Interviewer: The target is a site-specific integrase from Planktomarina.

Target sequence: MTNITNFLNKHAAYIWDTTDLHHKESTAKLKVFLDFGDNADKRLDEISGADILDFCRWLKETRGISDNTINHYRSALSKFFNYVKDYLDLPKIPNIKFVKVKNQRVRFYSRSEVKQIREYLAGHKHAWLLPMFNIGMNTGMRLSEILRVRQKDVVFINDVRHVRLTHTKNGDRRNVPLSDDAFNAFEALNWNAEAMFVEGAHYYAWKNIRLNICDGDKSAVFHCTRHTAATVMANEMNINHLLIGAMLGHKDPSSTMKYVHTNPNTMGAIAARLADIINS

Starting minibinder: MRFFDDDDQDVDLDLNIPRERHIYELALRVFPDLSAEDFAFMSREEFEFFEAFLKRKFGDEFDR

The two are predicted to dock like this:
Amino acid sequence: MTNITNFLNKHAAYIWDTTDLHHKESTAKLKVFLDFGDNADKRLDEISGADILDFCRWLKETRGISDNTINHYRSALSKFFNYVKDYLDLPKIPNIKFVKVKNQRVRFYSRSEVKQIREYLAGHKHAWLLPMFNIGMNTGMRLSEILRVRQKDVVFINDVRHVRLTHTKNGDRRNVPLSDDAFNAFEALNWNAEAMFVEGAHYYAWKNIRLNICDGDKSAVFHCTRHTAATVMANEMNINHLLIGAMLGHKDPSSTMKYVHTNPNTMGAIAARLADIINS
Amino acid sequence: MRFFDDDDQDVDLDLNIPRERHIYELALRVFPDLSAEDFAFMSREEFEFFEAFLKRKFGDEFDR
């Protein structure tokens, strides 16, 4: 029986799709596993759940790797050993126990924070930062989407301006409605945010925002504009989560559920509205 | 409820992986006050822009 290293080198192209990022990352993670202890010297059927547990403990306790990243190692190992199981007709793989990653509440900007961020960006030497922030807040668009928009992408649907996104990162096409505020922010960028975008300036601006406005909260990043738009739509406007997902370009409907909160006040308002409609 | 959104995937650099260590070392040459913790809060999209920036700045050295 060939050892694990020889098997990995020979079979990696069949285990993970070589045309995407997962192949490169998964192969690298397997090599880190093989470098730990004596794992590289073992046969394919000698790796136990205990070996995987010892490795994951070492990643966490000695290397300080987050539980989420360790689960990516577990995923790569699981896929590798499922391939080994099928290749050797084994009854099962080594036990790989995934750790549930505690989900943090989605970080969004409060109204006070939005006001302070706008004041800070209005005085910033890079004038393009404020309209970028306003587009994110008013549309929920991804940064990459904002940068790609051109004036030719504007269409009218029922007398409302939309931006037609035809090559989004997730592959879906969608039309994003533009309020007057979002439209004016794009005009301030001459409908070519990419031409004005300076990567370094954006990162340093948000470092200052975190420090001076967000109480040092490291989770307060540009992408929180999208989280804020989604959270307002879900919880203040009571927009149907499928519609929110459509506006944000979610392929998986469950991606939108992280913004939905059960609020007793919201539930009471629903009951009252239902009664008004049904009994009118 | 469970949410899976590629935009919210953690960017937690694993310095055991030579490629990720190289990216961090190049980043420090541009932003000396950058910490490894700062990457953990980038969205995957923001990290991809950061990589593109490093590629433009360092050229072939980025690919090394």

Designer: All structures and binding changes here are computed predictions, not experimental observations.

Interviewer: The first candidate puts aspartate in place of the binder's Phe53, a helix residue resting against target Glu199. What happens?

Designer: Predicted binding is unchanged, so the starting design remains the baseline. Asp53 still touches Glu199, although binder Arg56 loses its salt bridge to that residue. The aromatic ring seems dispensable here.

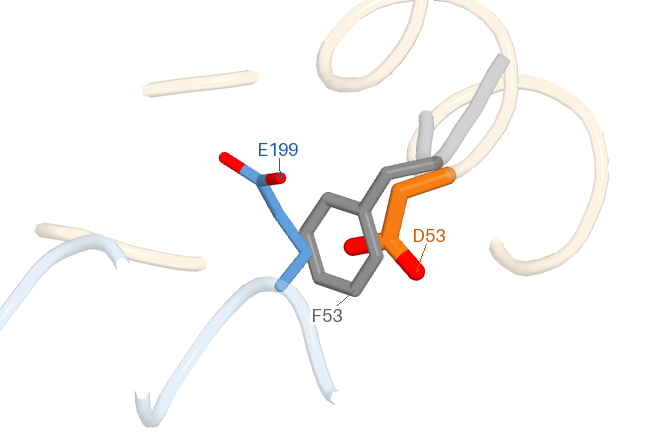
Aspartate in place of Phe53 beside target Glu199, with the old side chain gray, the new one orange and target residues blue. In every panel, a dashed line is a polar contact in that particular model; the text follows the consensus of the predictions, so the two can differ.

Interviewer: What about aspartate in place of Asn16 and tyrosine in place of Phe31, both in loops? Asn16 touches target Val32 and hydrogen-bonds to Arg63, while Phe31 lies against target Gly200 and Tyr204.

Designer: The pair scores level with the baseline and is not kept. Both mutations roughly preserve shape, which may help, but the modelled placement is too uncertain to describe contacts.

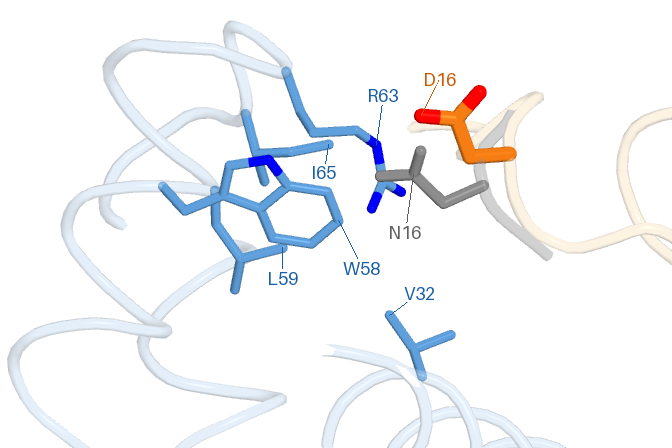
Aspartate in place of Asn16, near target Val32, Trp58 and Arg63.

Interviewer: Next come glutamine in place of Asp12 and leucine in place of Asp14. Strand residue Asp12 hydrogen-bonds to target Ser66 and Thr69, and loop residue Asp14 to target Tyr73.

Designer: Predicted binding is reduced, with no reliable pose. Short carboxylates may suit those hydroxyl groups, and leucine's side chain cannot hydrogen-bond, but neither mutation can be blamed alone.

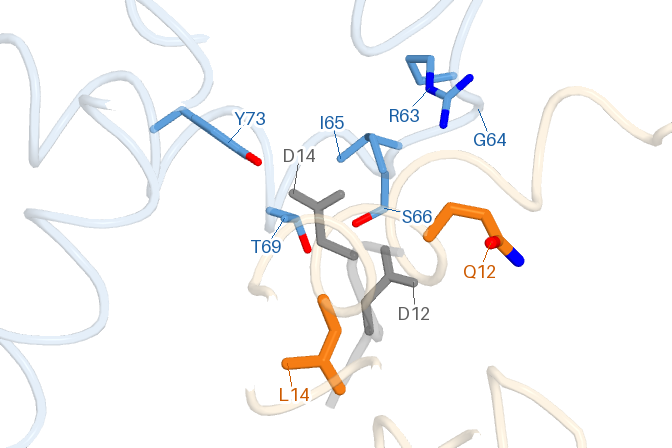
Glutamine and leucine in place of Asp12 and Asp14, overlaid on the baseline near target Ser66, Thr69 and Tyr73.

Interviewer: And isoleucine in place of both Phe3 and Asp14, with threonine in place of Val30? On the target, Phe3 touches Ser254, Asp14 bonds to Tyr73, and Val30 grazes Tyr204.

Designer: This candidate is predicted to bind more weakly. Its contacts are unresolved, but removing Asp14's hydrogen-bonding group is again one possible cause.

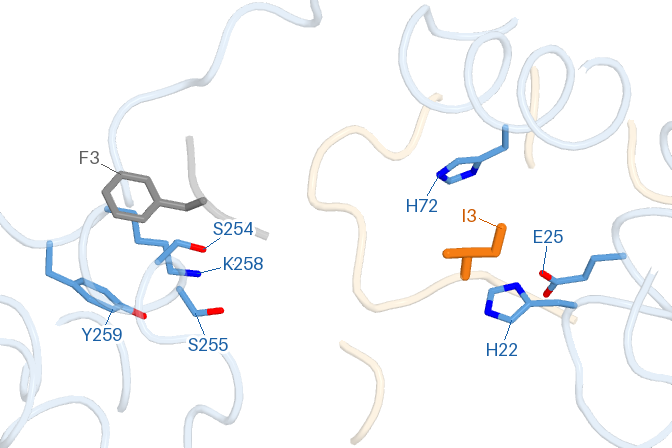
Isoleucine in place of Phe3, overlaid on the baseline with target Ser254, Ser255 and Lys258.

Interviewer: How does methionine in place of Asn16 fare, at the contact with target Val32 and Arg63?

Designer: It scores below the baseline and cannot be placed reliably. Since aspartate appears tolerated, the position probably favors a short polar group that can accept a hydrogen bond from the arginine.

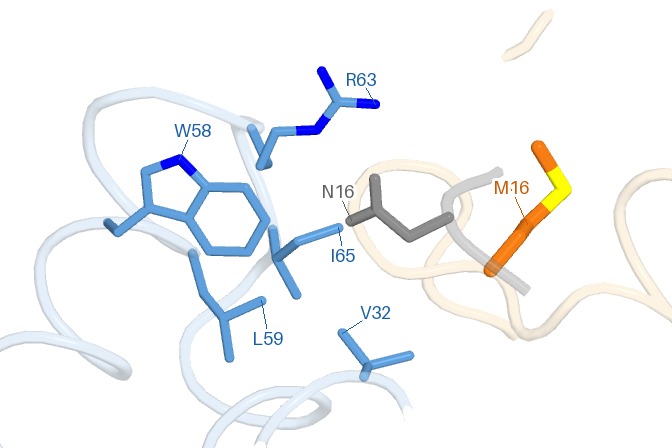
Methionine in place of Asn16, overlaid on the baseline near target Val32 and Arg63.

Interviewer: Now take tryptophan in place of Asp8, glutamine in place of Glu37 and serine in place of Glu45. Asp8 brushes target His223, His227, Lys258 and Tyr259. Glu37 forms a salt bridge with target Lys218, and Glu45 touches target Arg142 and hydrogen-bonds to Ser144.

Designer: There is no clear predicted change, so the baseline stays. In a shifted pose, Trp8 lies against target Val106, His227, Lys258 and Tyr259, Gln37 has no lasting contact, and Ser45 keeps only target Arg142. The larger ring may offset the lost polar bonds.

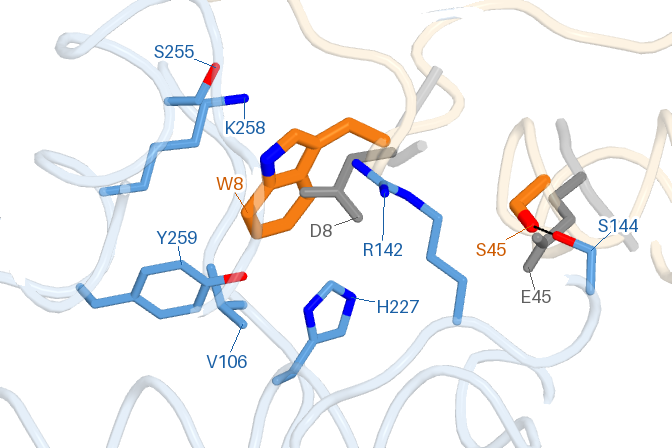
Tryptophan and serine in place of Asp8 and Glu45, with target Arg142, Ser144, His227 and Tyr259.

Interviewer: What of lysine in place of Phe3, the first-strand residue touching target Ser254?

Designer: Predicted binding holds steady. The binder shifts and Lys3 meets target Asp252, while binder Asp7 loses its salt bridge to target Arg142. Position 3 apparently does not require a ring.

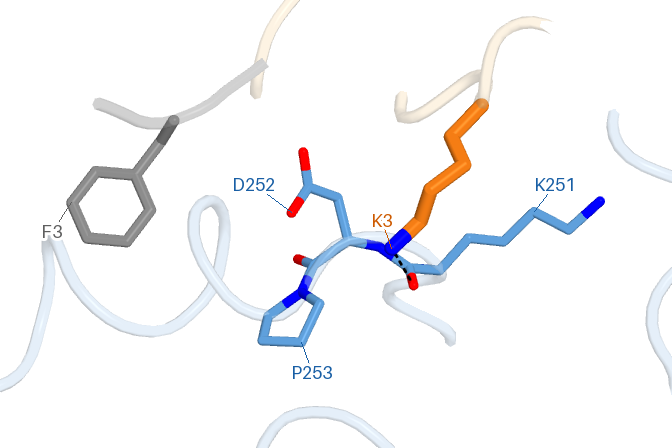
Lysine in place of Phe3, near target Lys251, Asp252 and Pro253.

Interviewer: Suppose methionine in place of Asn16 comes with tryptophan in place of Phe31 and threonine in place of Glu37. The old residues' target partners include Arg63, Tyr204 and Lys218, respectively.

Designer: That is a predicted loss, without a dependable pose. Met16 alone already scores below the baseline, so this says little about the other mutations.

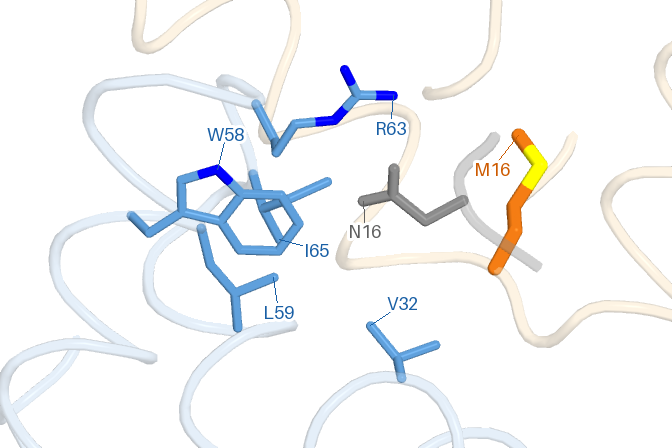
Methionine in place of Asn16, overlaid on the baseline near target Val32, Leu59 and Arg63.

Interviewer: And leucine in place of Phe3, beside target Ser254, with valine in place of Glu46? That helix residue hydrogen-bonds to the backbone of target His223 and, through its own backbone, to target Tyr203.

Designer: Predicted binding is reduced, and the placement is uncertain. Position 3 tolerates lysine, so suspicion leans toward Val46, which lacks a carboxylate and suits helices poorly, but no candidate isolates it.

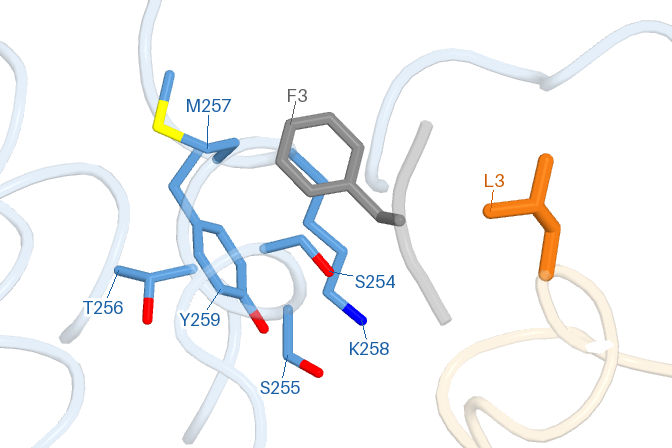
Leucine in place of Phe3, overlaid on the baseline near target Ser254 and Tyr259.

Interviewer: Does histidine in place of Phe53, against target Glu199, matter?

Designer: It scores about the same. His53 makes no persistent contact, again suggesting that this position contributes little.

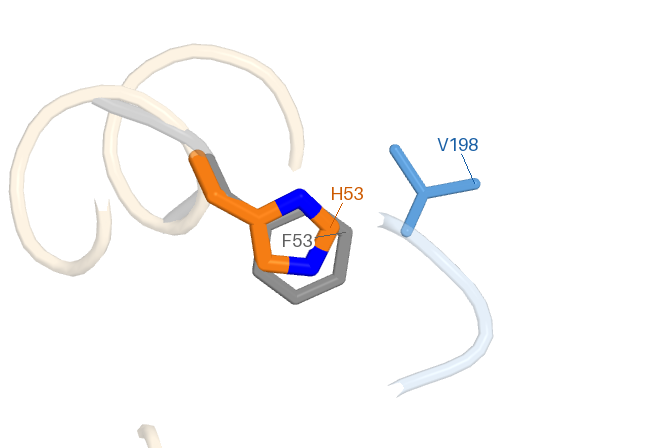
Histidine in place of Phe53, near target Val198.

Interviewer: How about leucine in place of Ser43, a loop residue touching target His223?

Designer: Predicted binding is unchanged, and the starting design is still the baseline. Leu43 finds no stable partner. As the pose shifts, binder Asp33 gains a salt bridge to target Lys207 and binder Glu45 loses its bond to target Ser144, perhaps an even trade.

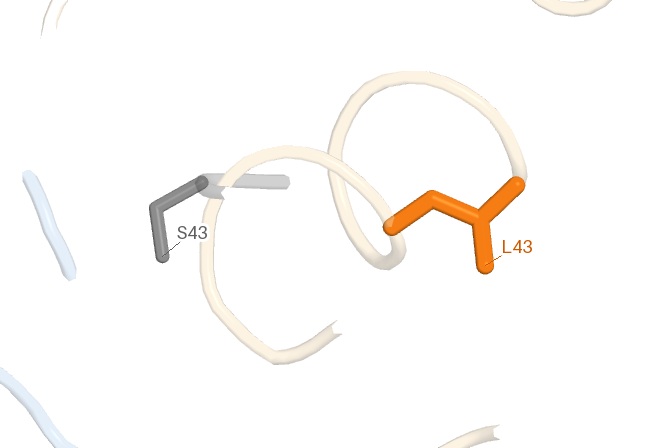
Leucine in place of Ser43, with no target residue close enough to draw.

Interviewer: Consider proline in place of Asp10, glutamate in place of Leu34 and aspartate in place of Glu37. Strand residue Asp10 has no regular partner, Leu34 skims target Lys207, and Glu37 pairs with target Lys218.

Designer: This candidate is predicted to bind more tightly and becomes the baseline. The pose shifts, Pro10's backbone hydrogen-bonds to target Asn68, and Glu34 forms a salt bridge with Lys207, while Asp37 scarcely reaches Lys218. Binder Phe4 also meets target His223. Backbone stiffening or charge pairing could help, but the effects cannot be separated.

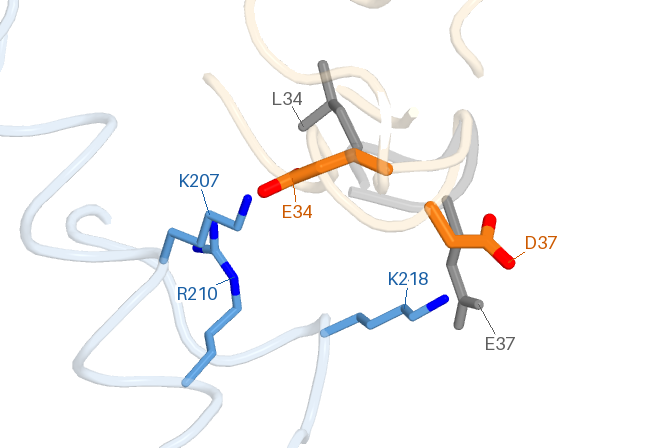
Glutamate and aspartate in place of Leu34 and Glu37, with target Lys207, Arg210 and Lys218.

Interviewer: What does aspartate in place of Met42 do? That loop methionine now only brushes target Tyr203.

Designer: Predicted binding is improved, and the mutation is carried forward. Asp42 nestles against target Arg142, Leu143 and His223. It hydrogen-bonds to the histidine and the leucine's backbone, while its own backbone bonds to the arginine. A short carboxylate probably satisfies donors that methionine leaves unused.

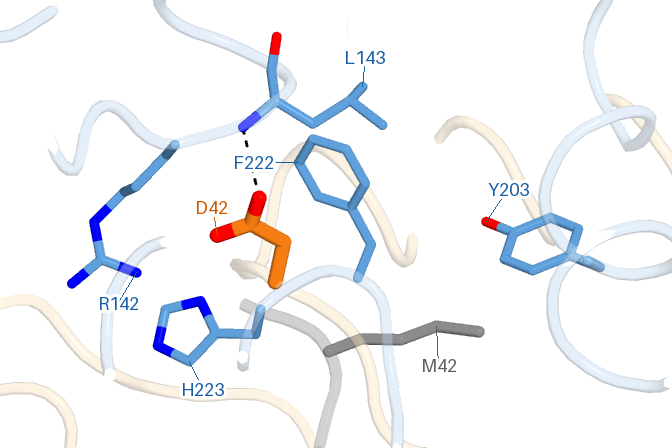
Aspartate in place of Met42, among target Arg142, Leu143 and His223.

Interviewer: And asparagine in place of Phe31, whose ring rests against target Tyr204?

Designer: The predicted loss is large, and no trustworthy pose emerges. A small amide probably cannot replace the broad contact between aromatic rings, which fits the apparent tolerance of tyrosine earlier.

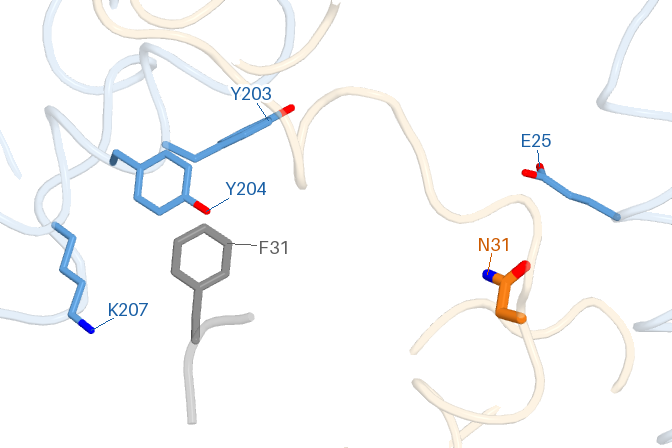
Asparagine in place of Phe31, overlaid on the baseline near target Tyr203, Tyr204 and Lys207.

Interviewer: Next is leucine in place of Glu34, restoring the starting residue, with valine in place of Ala40. Glu34 now only grazes target Lys207 and Arg210, and strand residue Ala40 touches target Val221.

Designer: It scores far above the baseline and replaces it. Leu34 lies against target Tyr203 and Tyr204, Val40 keeps the Val221 contact, and binder Phe31 also reaches target Glu199. Fuller hydrophobic packing is a plausible reason, though either mutation or both could be responsible.

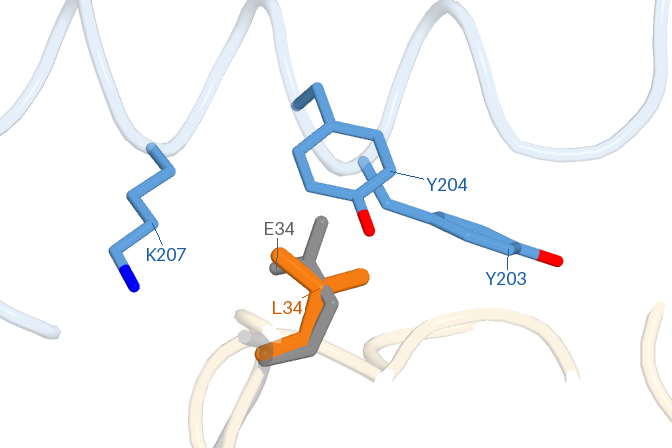
Leucine in place of Glu34, beside target Tyr203, Tyr204 and Lys207.

Interviewer: What about glutamate in place of both Phe4 and Arg44? Strand residue Phe4 touches target His223, and helix residue Arg44 forms a salt bridge with target Glu25.

Designer: It is predicted to bind far more weakly. The pose shifts, Glu4 has no consistent contact, and Glu44 meets target His22 instead. Binder Asp6 also loses its bonds to target Arg142 and His167. Removing the ring and reversing the charge may both contribute.

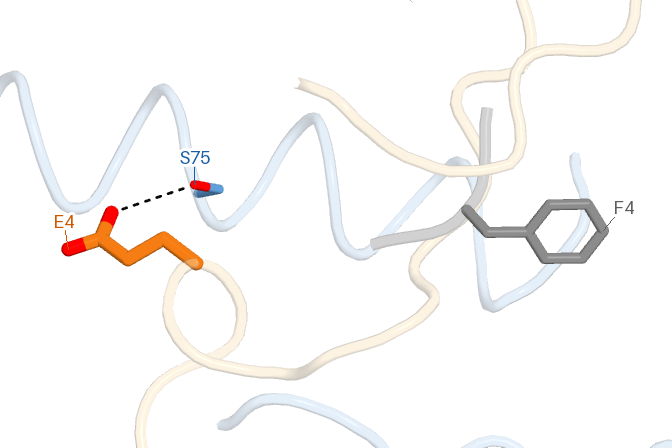
Glutamate in place of Phe4, near target Ser75.

Interviewer: Which design ranks highest overall?

Designer: The one carrying Pro10, Asp37, Val40 and Asp42, with Leu34 restored. It is predicted to bind far more tightly than the start, and its interface is modelled with confidence.

Its sequence: MRFFDDDDQPVDLDLNIPRERHIYELALRVFPDLSADDFVFDSREEFEFFEAFLKRKFGDEFDR

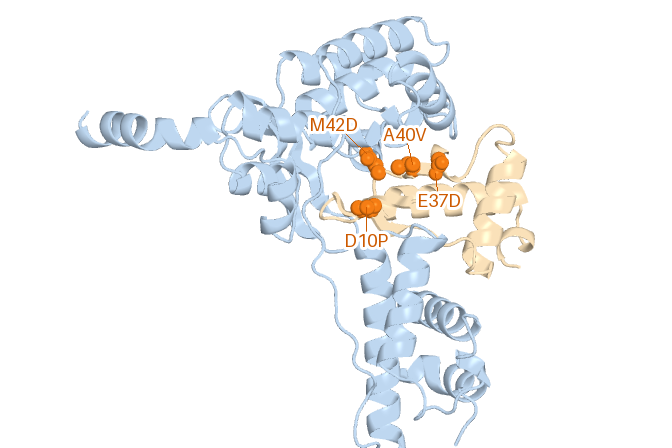
The final complex, with the target pale blue, the binder pale orange and side chains differing from the start as orange spheres.

Interviewer: What does this target want from a binder?

Designer: The predictions favor hydrophobic cover for target Tyr203 and Tyr204, from an aromatic ring at binder position 31 and leucine at 34, together with valine at 40 against target Val221. They also favor short polar side chains: aspartate at 42 for target Leu143's backbone and His223, and asparagine at 16 for target Arg63. Single mutations support positions 16, 31 and 42 most directly.

Combined mutations suggest keeping binder Asp12 and Asp14 for the target's hydroxyl groups, along with binder Phe4, Pro10, Arg44 and Glu46. In the final model, binder Asp8 also pairs with target Arg142 and Arg226. Binder positions 3, 43 and 53 look tolerant, at least in the starting design.

The predictions argue against a small polar residue at 31, methionine at 16 and, less certainly, greasy residues at 14 or 46. Although the target offers many basic partners, acids need specific placement, and putting glutamate at both 4 and 44 is strongly disfavored.